How does a small protein grip a surface that mixes long, positively charged side chains with stretches of bare backbone? That is the problem posed by this site on Phd_YefM from Mycobacterium. It is rich in arginine, which is costly to pull away from water, and in glycine, which offers no side chain to hold.

Target sequence: MEHTIGIGQLRGATCAYLRQVAAGESLYVKRRGRVVARIEAVPKGAPGGGTGQSVASPPHPVVVDLSHFRSHAGRYFDRVAAGESIVIVHQGGQLARISG

The starting design, an 81-residue minibinder: NNMSEKIYEKLSKKIVRNMDGGDGIKTSKDFINAISKLPKSEIKEALDDVEDFLDDYASPKYKGARKVLREIRRQLKKLLQ

Co-folded model of the target and the binder:
């Protein structure tokens, strides 16, 4: 199932989209008509599902709280476009990973 | 600081409310006034956020929300001149 959304859509319904990711879906994020990132579940020692994982990904993702991510999503997607990976956390649990 | 986070939350809530069939289209003077007091870098972030919403909510069913967003964009661009 194809799941491409814009940053604005993501900000408008963040929890709903992250629940889709937690259920095993991957989301592609577009900005100004171009795909700039992918959101996926955080792998738990299961590499085969991480098709968006590349050797170019930084080894140390930036950890960000869900509330802060929701307030500053554009800033975080700028950082992803610059090569960083983001892990969203909430109440001590990892919700999703975002990479370019 | 946290002031910009509060302003960005208000913007997101207004947009969602208008998309869900809330009250009509209205630009809050208090919202624009609050943004005008931020550093230009934060005003530019707010402008980027508005552009992202306009890109994503392009359907005619969002005509009301788009009118609000276009006015906010106009005001933010004016603040950056």
């Amino acid at each position: 199932m194809e799941h491409t959304i814009g940053i604005g859509q993501l900000r408008g319904a963040t929890c709903a989209y992250l629940r889709q990711v937690a259920a095993g879906e991957s989301l592609y994020v577009k900005r100004r008509g171009r795909v700039v990132a992918r959101i996926e579940a955080v792998p738990k020692g299961a590499p085969g599902g991480g098709t968006g994982q590349s050797v170019a990904s930084p080894p140390h993702p930036v950890v960000v709280d869900l509330s802060h991510f929701r307030s500053h999503a554009g800033r975080y997607f700028d950082r992803v476009a610059a090569g960083e990976s983001i892990v969203i956390v909430h109440q001590g649990g990892q919700l999703a990973r975002i990479s370019g | 600081n946290n002031m910009s986070e509060k302003i960005y939350e208000k913007l997101s809530k207004k947009i969602v409310r208008n998309m869900d069939g809330g009250d009509g289209i209205k630009t809050s003077k208090d919202f624009i006034n609050a943004i005008s007091k931020l550093p230009k870098s934060e005003i530019k972030e707010a402008l980027d956020d508005v552009e992202d919403f306009l890109d994503d909510y392009a359907s005619p069913k969002y005509k009301g929300a788009r009118k609000v967003l276009r006015e906010i964009r106009r005001q933010l661009k004016k603040l950056l001149q």

Every structure and binding outcome here is computed rather than measured. The starting design has no reliably placed pose on the target. Each mutant alters the current lead, meaning the best binder so far.

## Mutant 1: D56R

Does D56R, in the binder's third helix, increase binding, decrease it or leave it unchanged?

Prediction: Binding decreases. Neither version docks convincingly, so contacts cannot explain why, though swapping a negative charge for a positive one may suit an arginine-rich site poorly. The starting design stays.

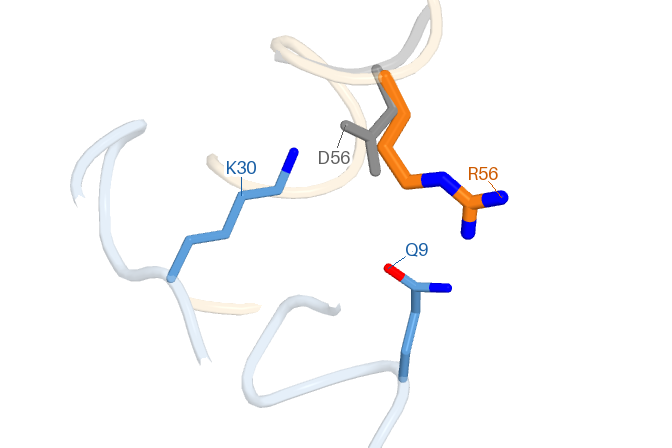
D56R near target Gln9 and Lys30 (blue), with the old side chain gray, the new one orange and the old binder overlaid on the new pose. Dashes in these pictures mark polar contacts in a single prediction; the text counts only contacts that most of the models share.

## Mutant 2: D20H

Is D20H, in the first helix, bad news for binding?

Prediction: No, it's good news, and this becomes the current lead. The binder now settles into a pose, yet its His20 makes no lasting contact with the target, so the benefit may be indirect.

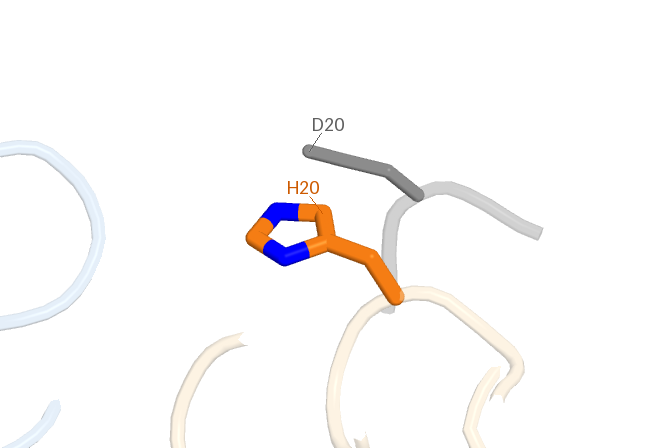
D20H, with the old binder overlaid on the new pose and no target residue close enough to draw.

## Mutant 3: A46I and D49M

What do A46I and D49M, both in the third helix, do to complex formation?

Prediction: It is favoured, and both mutations are carried forward. Binder position 46 has no steady target contact before or after. Met49 rests against target Arg11 as Asp49 did, but without the salt bridge.

Binder Tyr8 leaves target His72, packs against Ser71 and hydrogen bonds to Arg11 and the Arg70 backbone. Binder Ser12 loses target Arg11 and Ser71. Neither mutation can take the credit alone.

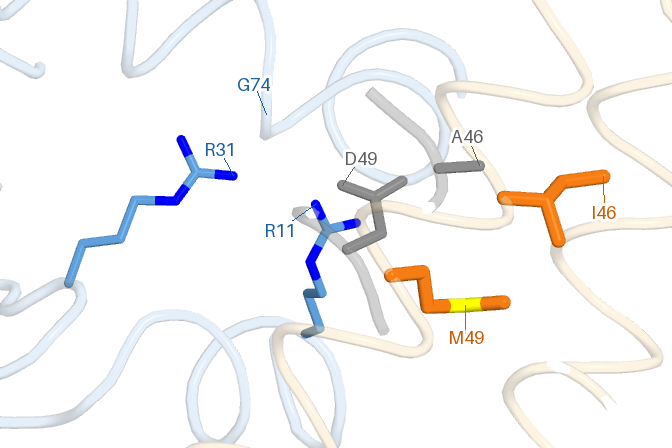
D49M and A46I, with target Arg11, Arg31 and Gly74.

## Mutant 4: D23G

Is binding stronger, weaker or unchanged with the loop mutation D23G?

Prediction: About unchanged. Neither aspartate nor glycine engages the target consistently here, and the current lead keeps Asp23.

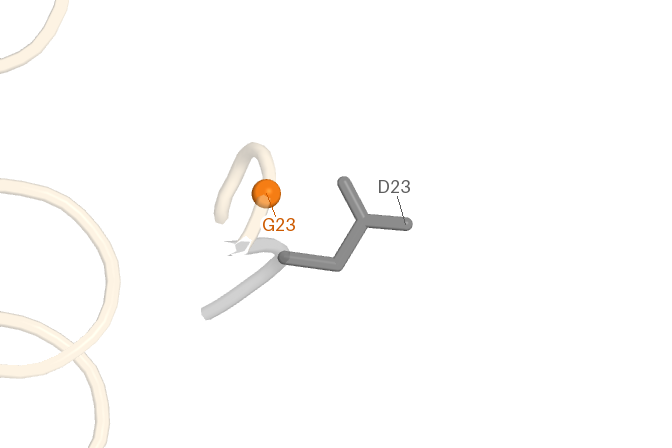
D23G, with no target residue close enough to draw.

## Mutant 5: M49I

Does M49I spell trouble for binding?

Prediction: Yes, binding suffers, so Met49 stays. Isoleucine still lies against target Arg11. However, binder Tyr8 trades its hydrogen bonds to target Arg11 and Arg70 for packing against His72, which binder Glu45 no longer touches. A shorter, branched side chain may seat the helix differently from flexible methionine.

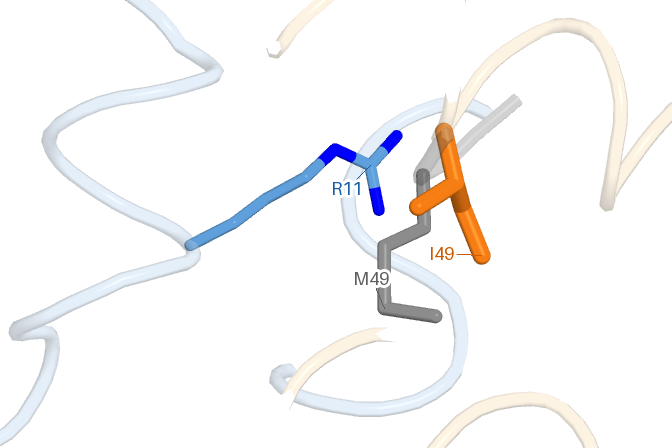
M49I beside target Arg11.

## Mutant 6: I7A

How does complex formation respond to I7A, in the first helix?

Prediction: It is favoured, and Ala7 joins the current lead. Neither side chain holds the target directly, so the smaller one perhaps lets the helix resettle.

Binder Tyr8 now hydrogen bonds to the backbone of target Ser71 and leans on His72, giving up its bonds to Arg11 and Arg70. Binder His20 gains a hydrogen bond to the target's Gly12 backbone, while binder Glu5 loses one to target His68.

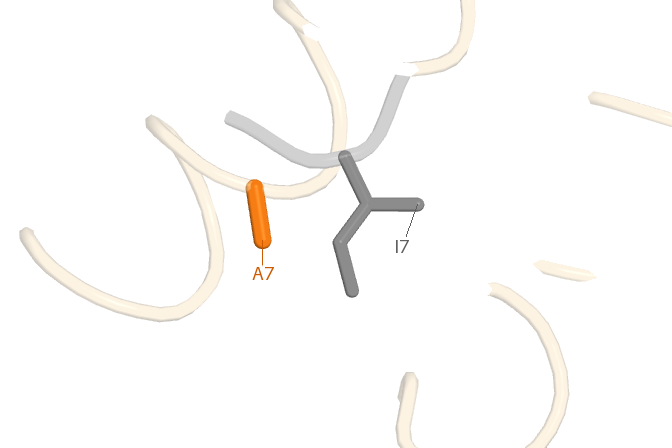
I7A, with the old binder overlaid on the new pose and no target residue within drawing range.

## Mutant 7: E45Q

Does E45Q, in the third helix, raise binding, lower it or make no difference?

Prediction: It lowers binding sharply. Binder Glu45 forms a salt bridge with target Arg75, whereas the similarly sized but neutral glutamine only rests against it. Binder Asp52 also loses its bridge to target Arg32. The charge seems to matter, and Glu45 stays.

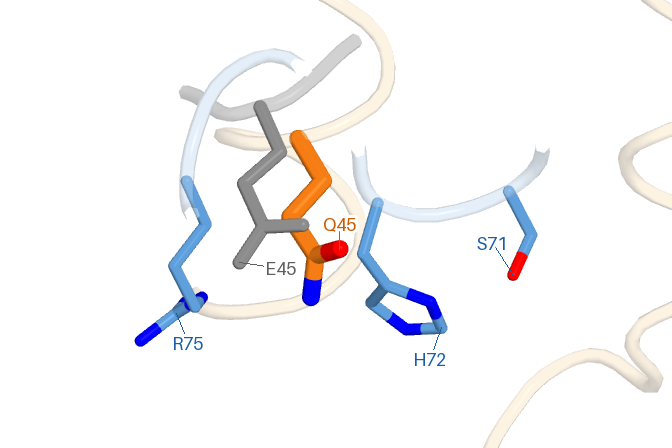
E45Q, with target Ser71, His72 and Arg75.

## Mutant 8: F53N

Is F53N, in the third helix, bad news for the complex?

Prediction: Yes, very bad. Binder Phe53 covers target Gly8, Arg11 and Gly12, while asparagine only grazes the first two. Glycines leave room for a flat ring to approach the backbone, a space that a small amide probably cannot fill. New contacts from binder Glu51 and Asp56 do not compensate, so Phe53 stays.

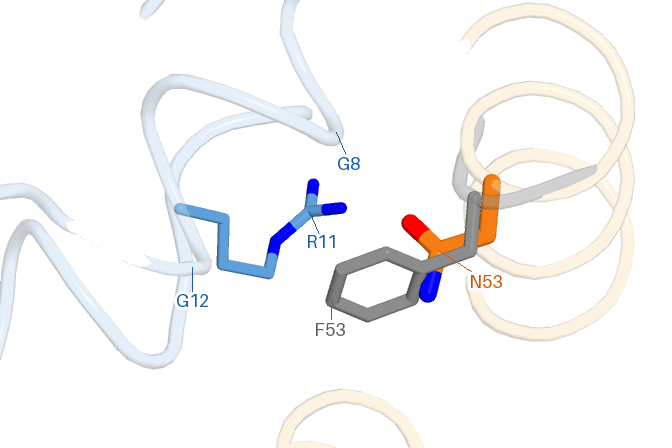
F53N, with target Gly8, Arg11 and Gly12.

## Mutant 9: D52T

What happens to complex formation with D52T, one position earlier in that helix?

Prediction: It is strongly disfavoured. Binder Asp52 packs against target Ile7 and Arg11 and forms salt bridges with Arg11, Arg31 and Arg32. With threonine, no dependable pose remains, plausibly because this arginine cluster loses its counter-charge. Asp52 is kept.

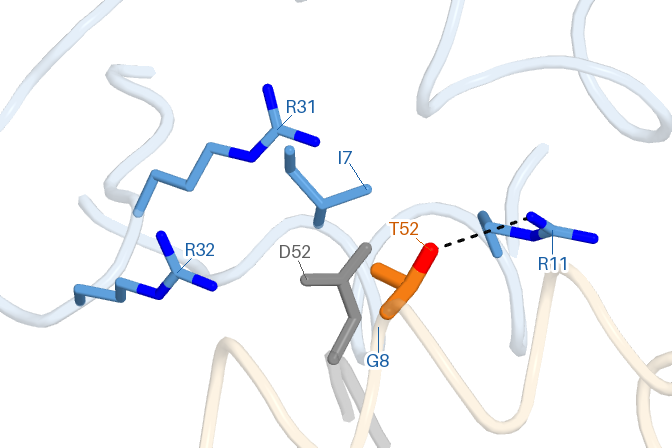
D52T, with target Ile7, Gly8, Arg11, Arg31 and Arg32.

## Mutant 10: E9D

Is binding increased, decreased or unchanged by E9D, in the first helix?

Prediction: Greatly decreased, so Glu9 stays. The glutamate merely brushes target Ser71 and His72, and aspartate gains a salt bridge to Arg70. But binder Tyr8 loses its backbone bond to target Ser71 and its packing against His72, and binder His20 loses its bond to target Gly12. The new bridge may draw the helix out of a better arrangement.

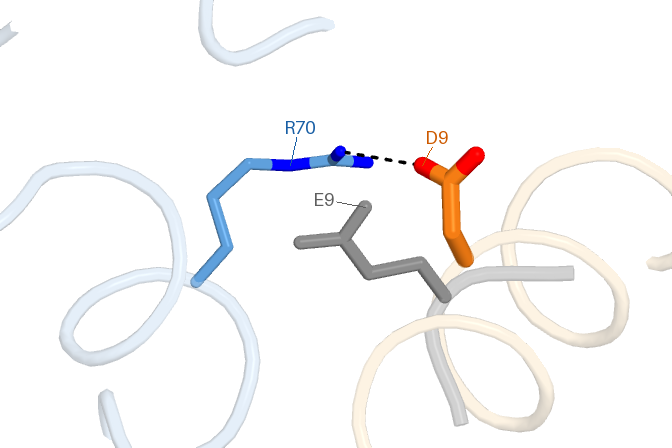
E9D near target Arg70, with the old binder overlaid on the new pose.

## Mutant 11: D48I

Would D48I, in the third helix, be bad news for binding?

Prediction: Yes, severely so, and Asp48 stays. This aspartate sits near the like charge of target Asp78, yet replacing it leaves the binder without a clear pose. That contact does not explain the loss, although the site's overall positive charge may outweigh one local repulsion.

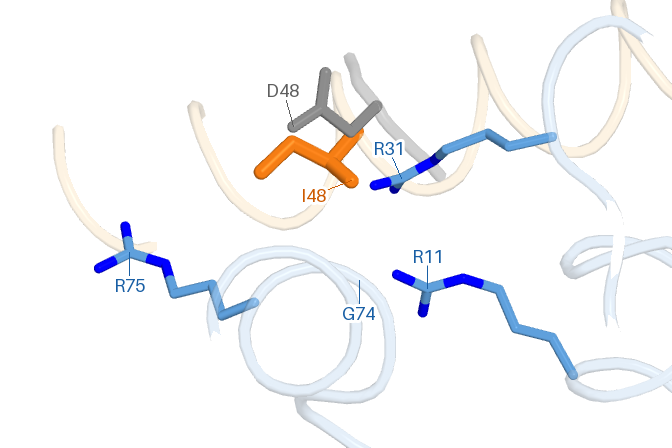
D48I, with target Arg11, Arg31, Gly74 and Arg75.

## Mutant 12: G22T

What does the loop mutation G22T mean for complex formation?

Prediction: It is favoured, and Thr22 enters the current lead. Neither residue keeps contact with the target, so the interface offers no explanation. Threonine restricts the backbone more than glycine does and might steady the loop.

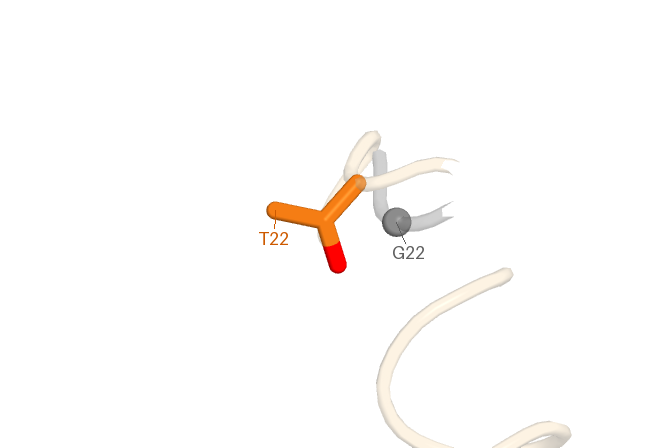
G22T, with no target residue near enough to show.

## Mutant 13: D52N

Does D52N strengthen binding, weaken it or leave it alone?

Prediction: It weakens binding greatly, and Asp52 stays. Asparagine still touches target Ile7, but a hydrogen bond to Arg11 replaces the current lead's salt bridges to Arg11 and Arg31. Binder Asp48 picks up a bridge to target Arg11, while binder Asp56 loses its bridge to target Lys30. Together with D52T, this suggests that position 52 needs the charge as well as the shape.

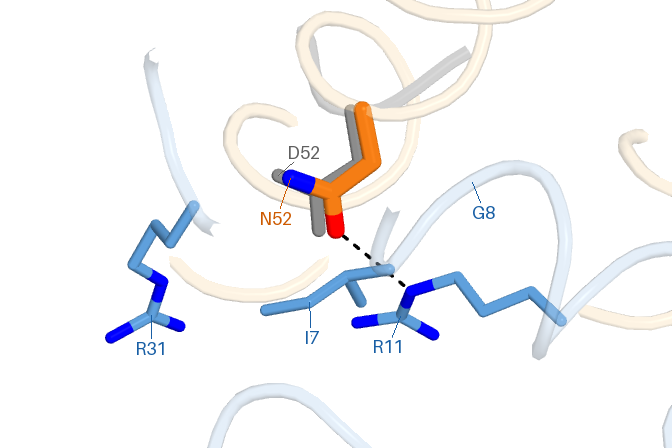
D52N, with target Ile7, Gly8, Arg11 and Arg31.

## Mutant 14: F53A and Y57F

Is the pairing of F53A with Y57F bad news for binding?

Prediction: Yes, very bad, and neither is kept. Binder Phe53 covers target Gly8, Arg11 and Gly12, and the binder's loop residue Tyr57 lies against target Gly8 and Gln9. The mutant has no trustworthy pose. F53N makes the lost ring a likely cause, but the effect of removing the tyrosine hydroxyl is not isolated.

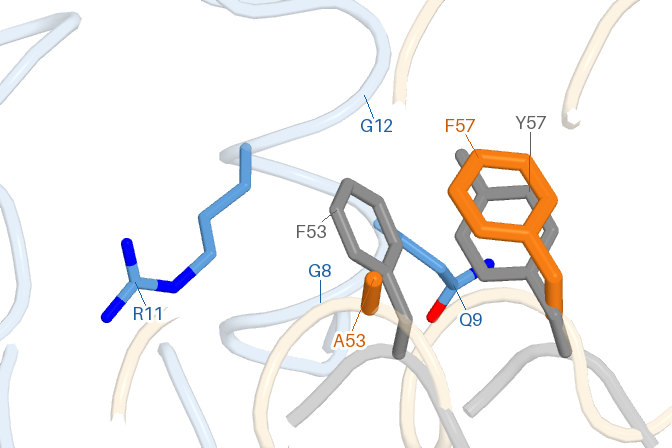
F53A and Y57F overlaid on the earlier design's pose, with target Gly8, Gln9, Arg11 and Gly12.

## Mutant 15: E45D

How does complex formation fare with E45D?

Prediction: It is strongly disfavoured, so Glu45 stays. Aspartate keeps the salt bridge to target Arg75 but loses glutamate's hydrogen bond to His72. Binder Glu42 now bonds to that histidine, binder Glu5 loses its bond to it, and binder Tyr8 switches its hydrogen bond from target Ser71 to Arg11. Alongside E45Q, this implies that both reach and charge count.

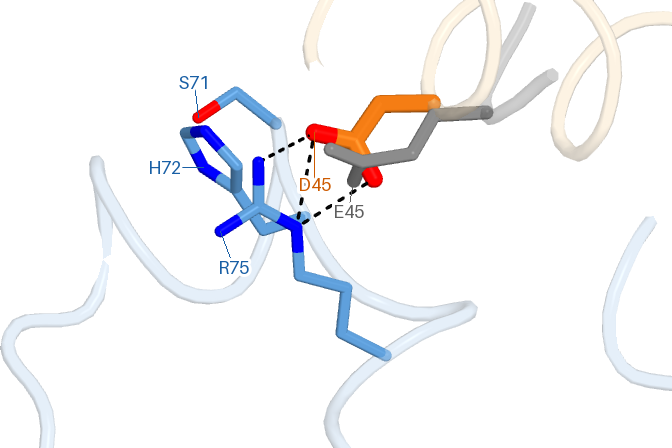
E45D, with target Ser71, His72 and Arg75.

## Mutant 16: Y8L and F53W

Is binding higher, lower or the same with Y8L and F53W together?

Prediction: Far lower, and both are dropped. No convincing pose survives. Leucine cannot make the hydrogen bond from binder Tyr8 to target Ser71, and tryptophan may be too bulky where binder Phe53 meets target Gly8, Arg11 and Gly12. Either or both could be responsible.

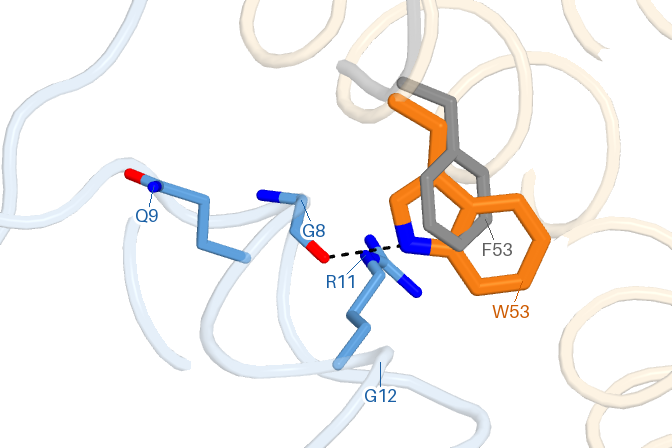
F53W, with target Gly8, Gln9, Arg11 and Gly12.

## What this target wants

The best design is mutant 12, which carries I7A, D20H, G22T, A46I and D49M. It is predicted to bind far better than the start, with a confidently modelled interface.

Its sequence: NNMSEKAYEKLSKKIVRNMHGTDGIKTSKDFINAISKLPKSEIKEILDMVEDFLDDYASPKYKGARKVLREIRRQLKKLLQ

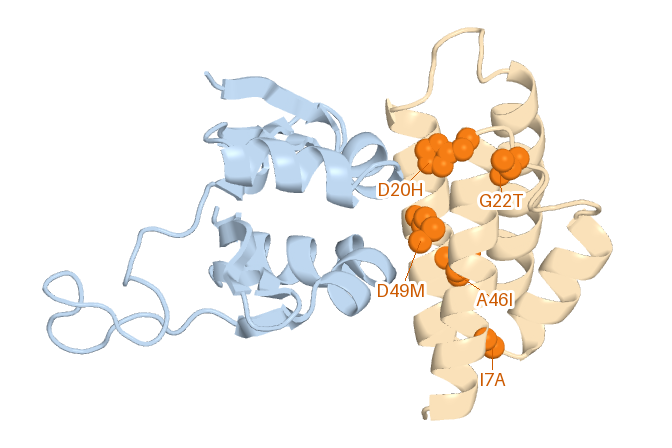
The final complex, with the target pale blue, the binder pale orange and side chains that differ from the start as orange spheres.

The predictions favour a third helix that meets the target's positive charges with well-placed acids. Binder Asp52 pairs with target Arg11 and Arg31, and binder Glu45 reaches target Arg75 and His72. Binder Asp55 bridges to target Arg32, while binder Asp56 engages target Lys30 and the backbone of Ile7 and Gly8.

They also favour close packing among those charges: the binder's Phe53 ring over the target's glycines, its flexible Met49 along target Arg11, and its Tyr57 against target Gly8 and Gln9. From the first helix, binder Glu5, Tyr8 and His20 add hydrogen bonds to target His72, Ser71 and Gly12 respectively. Away from direct contact, a small residue at binder position 7 and threonine at 22 are preferred.

In the binder, the predictions argue against neutralising positions 45 or 52, shortening Glu9 or Glu45, shrinking Phe53, reversing the charge at 56, or placing isoleucine at 48 or 49. A new salt bridge or a removed repulsion is best judged by what happens to the rest of the interface.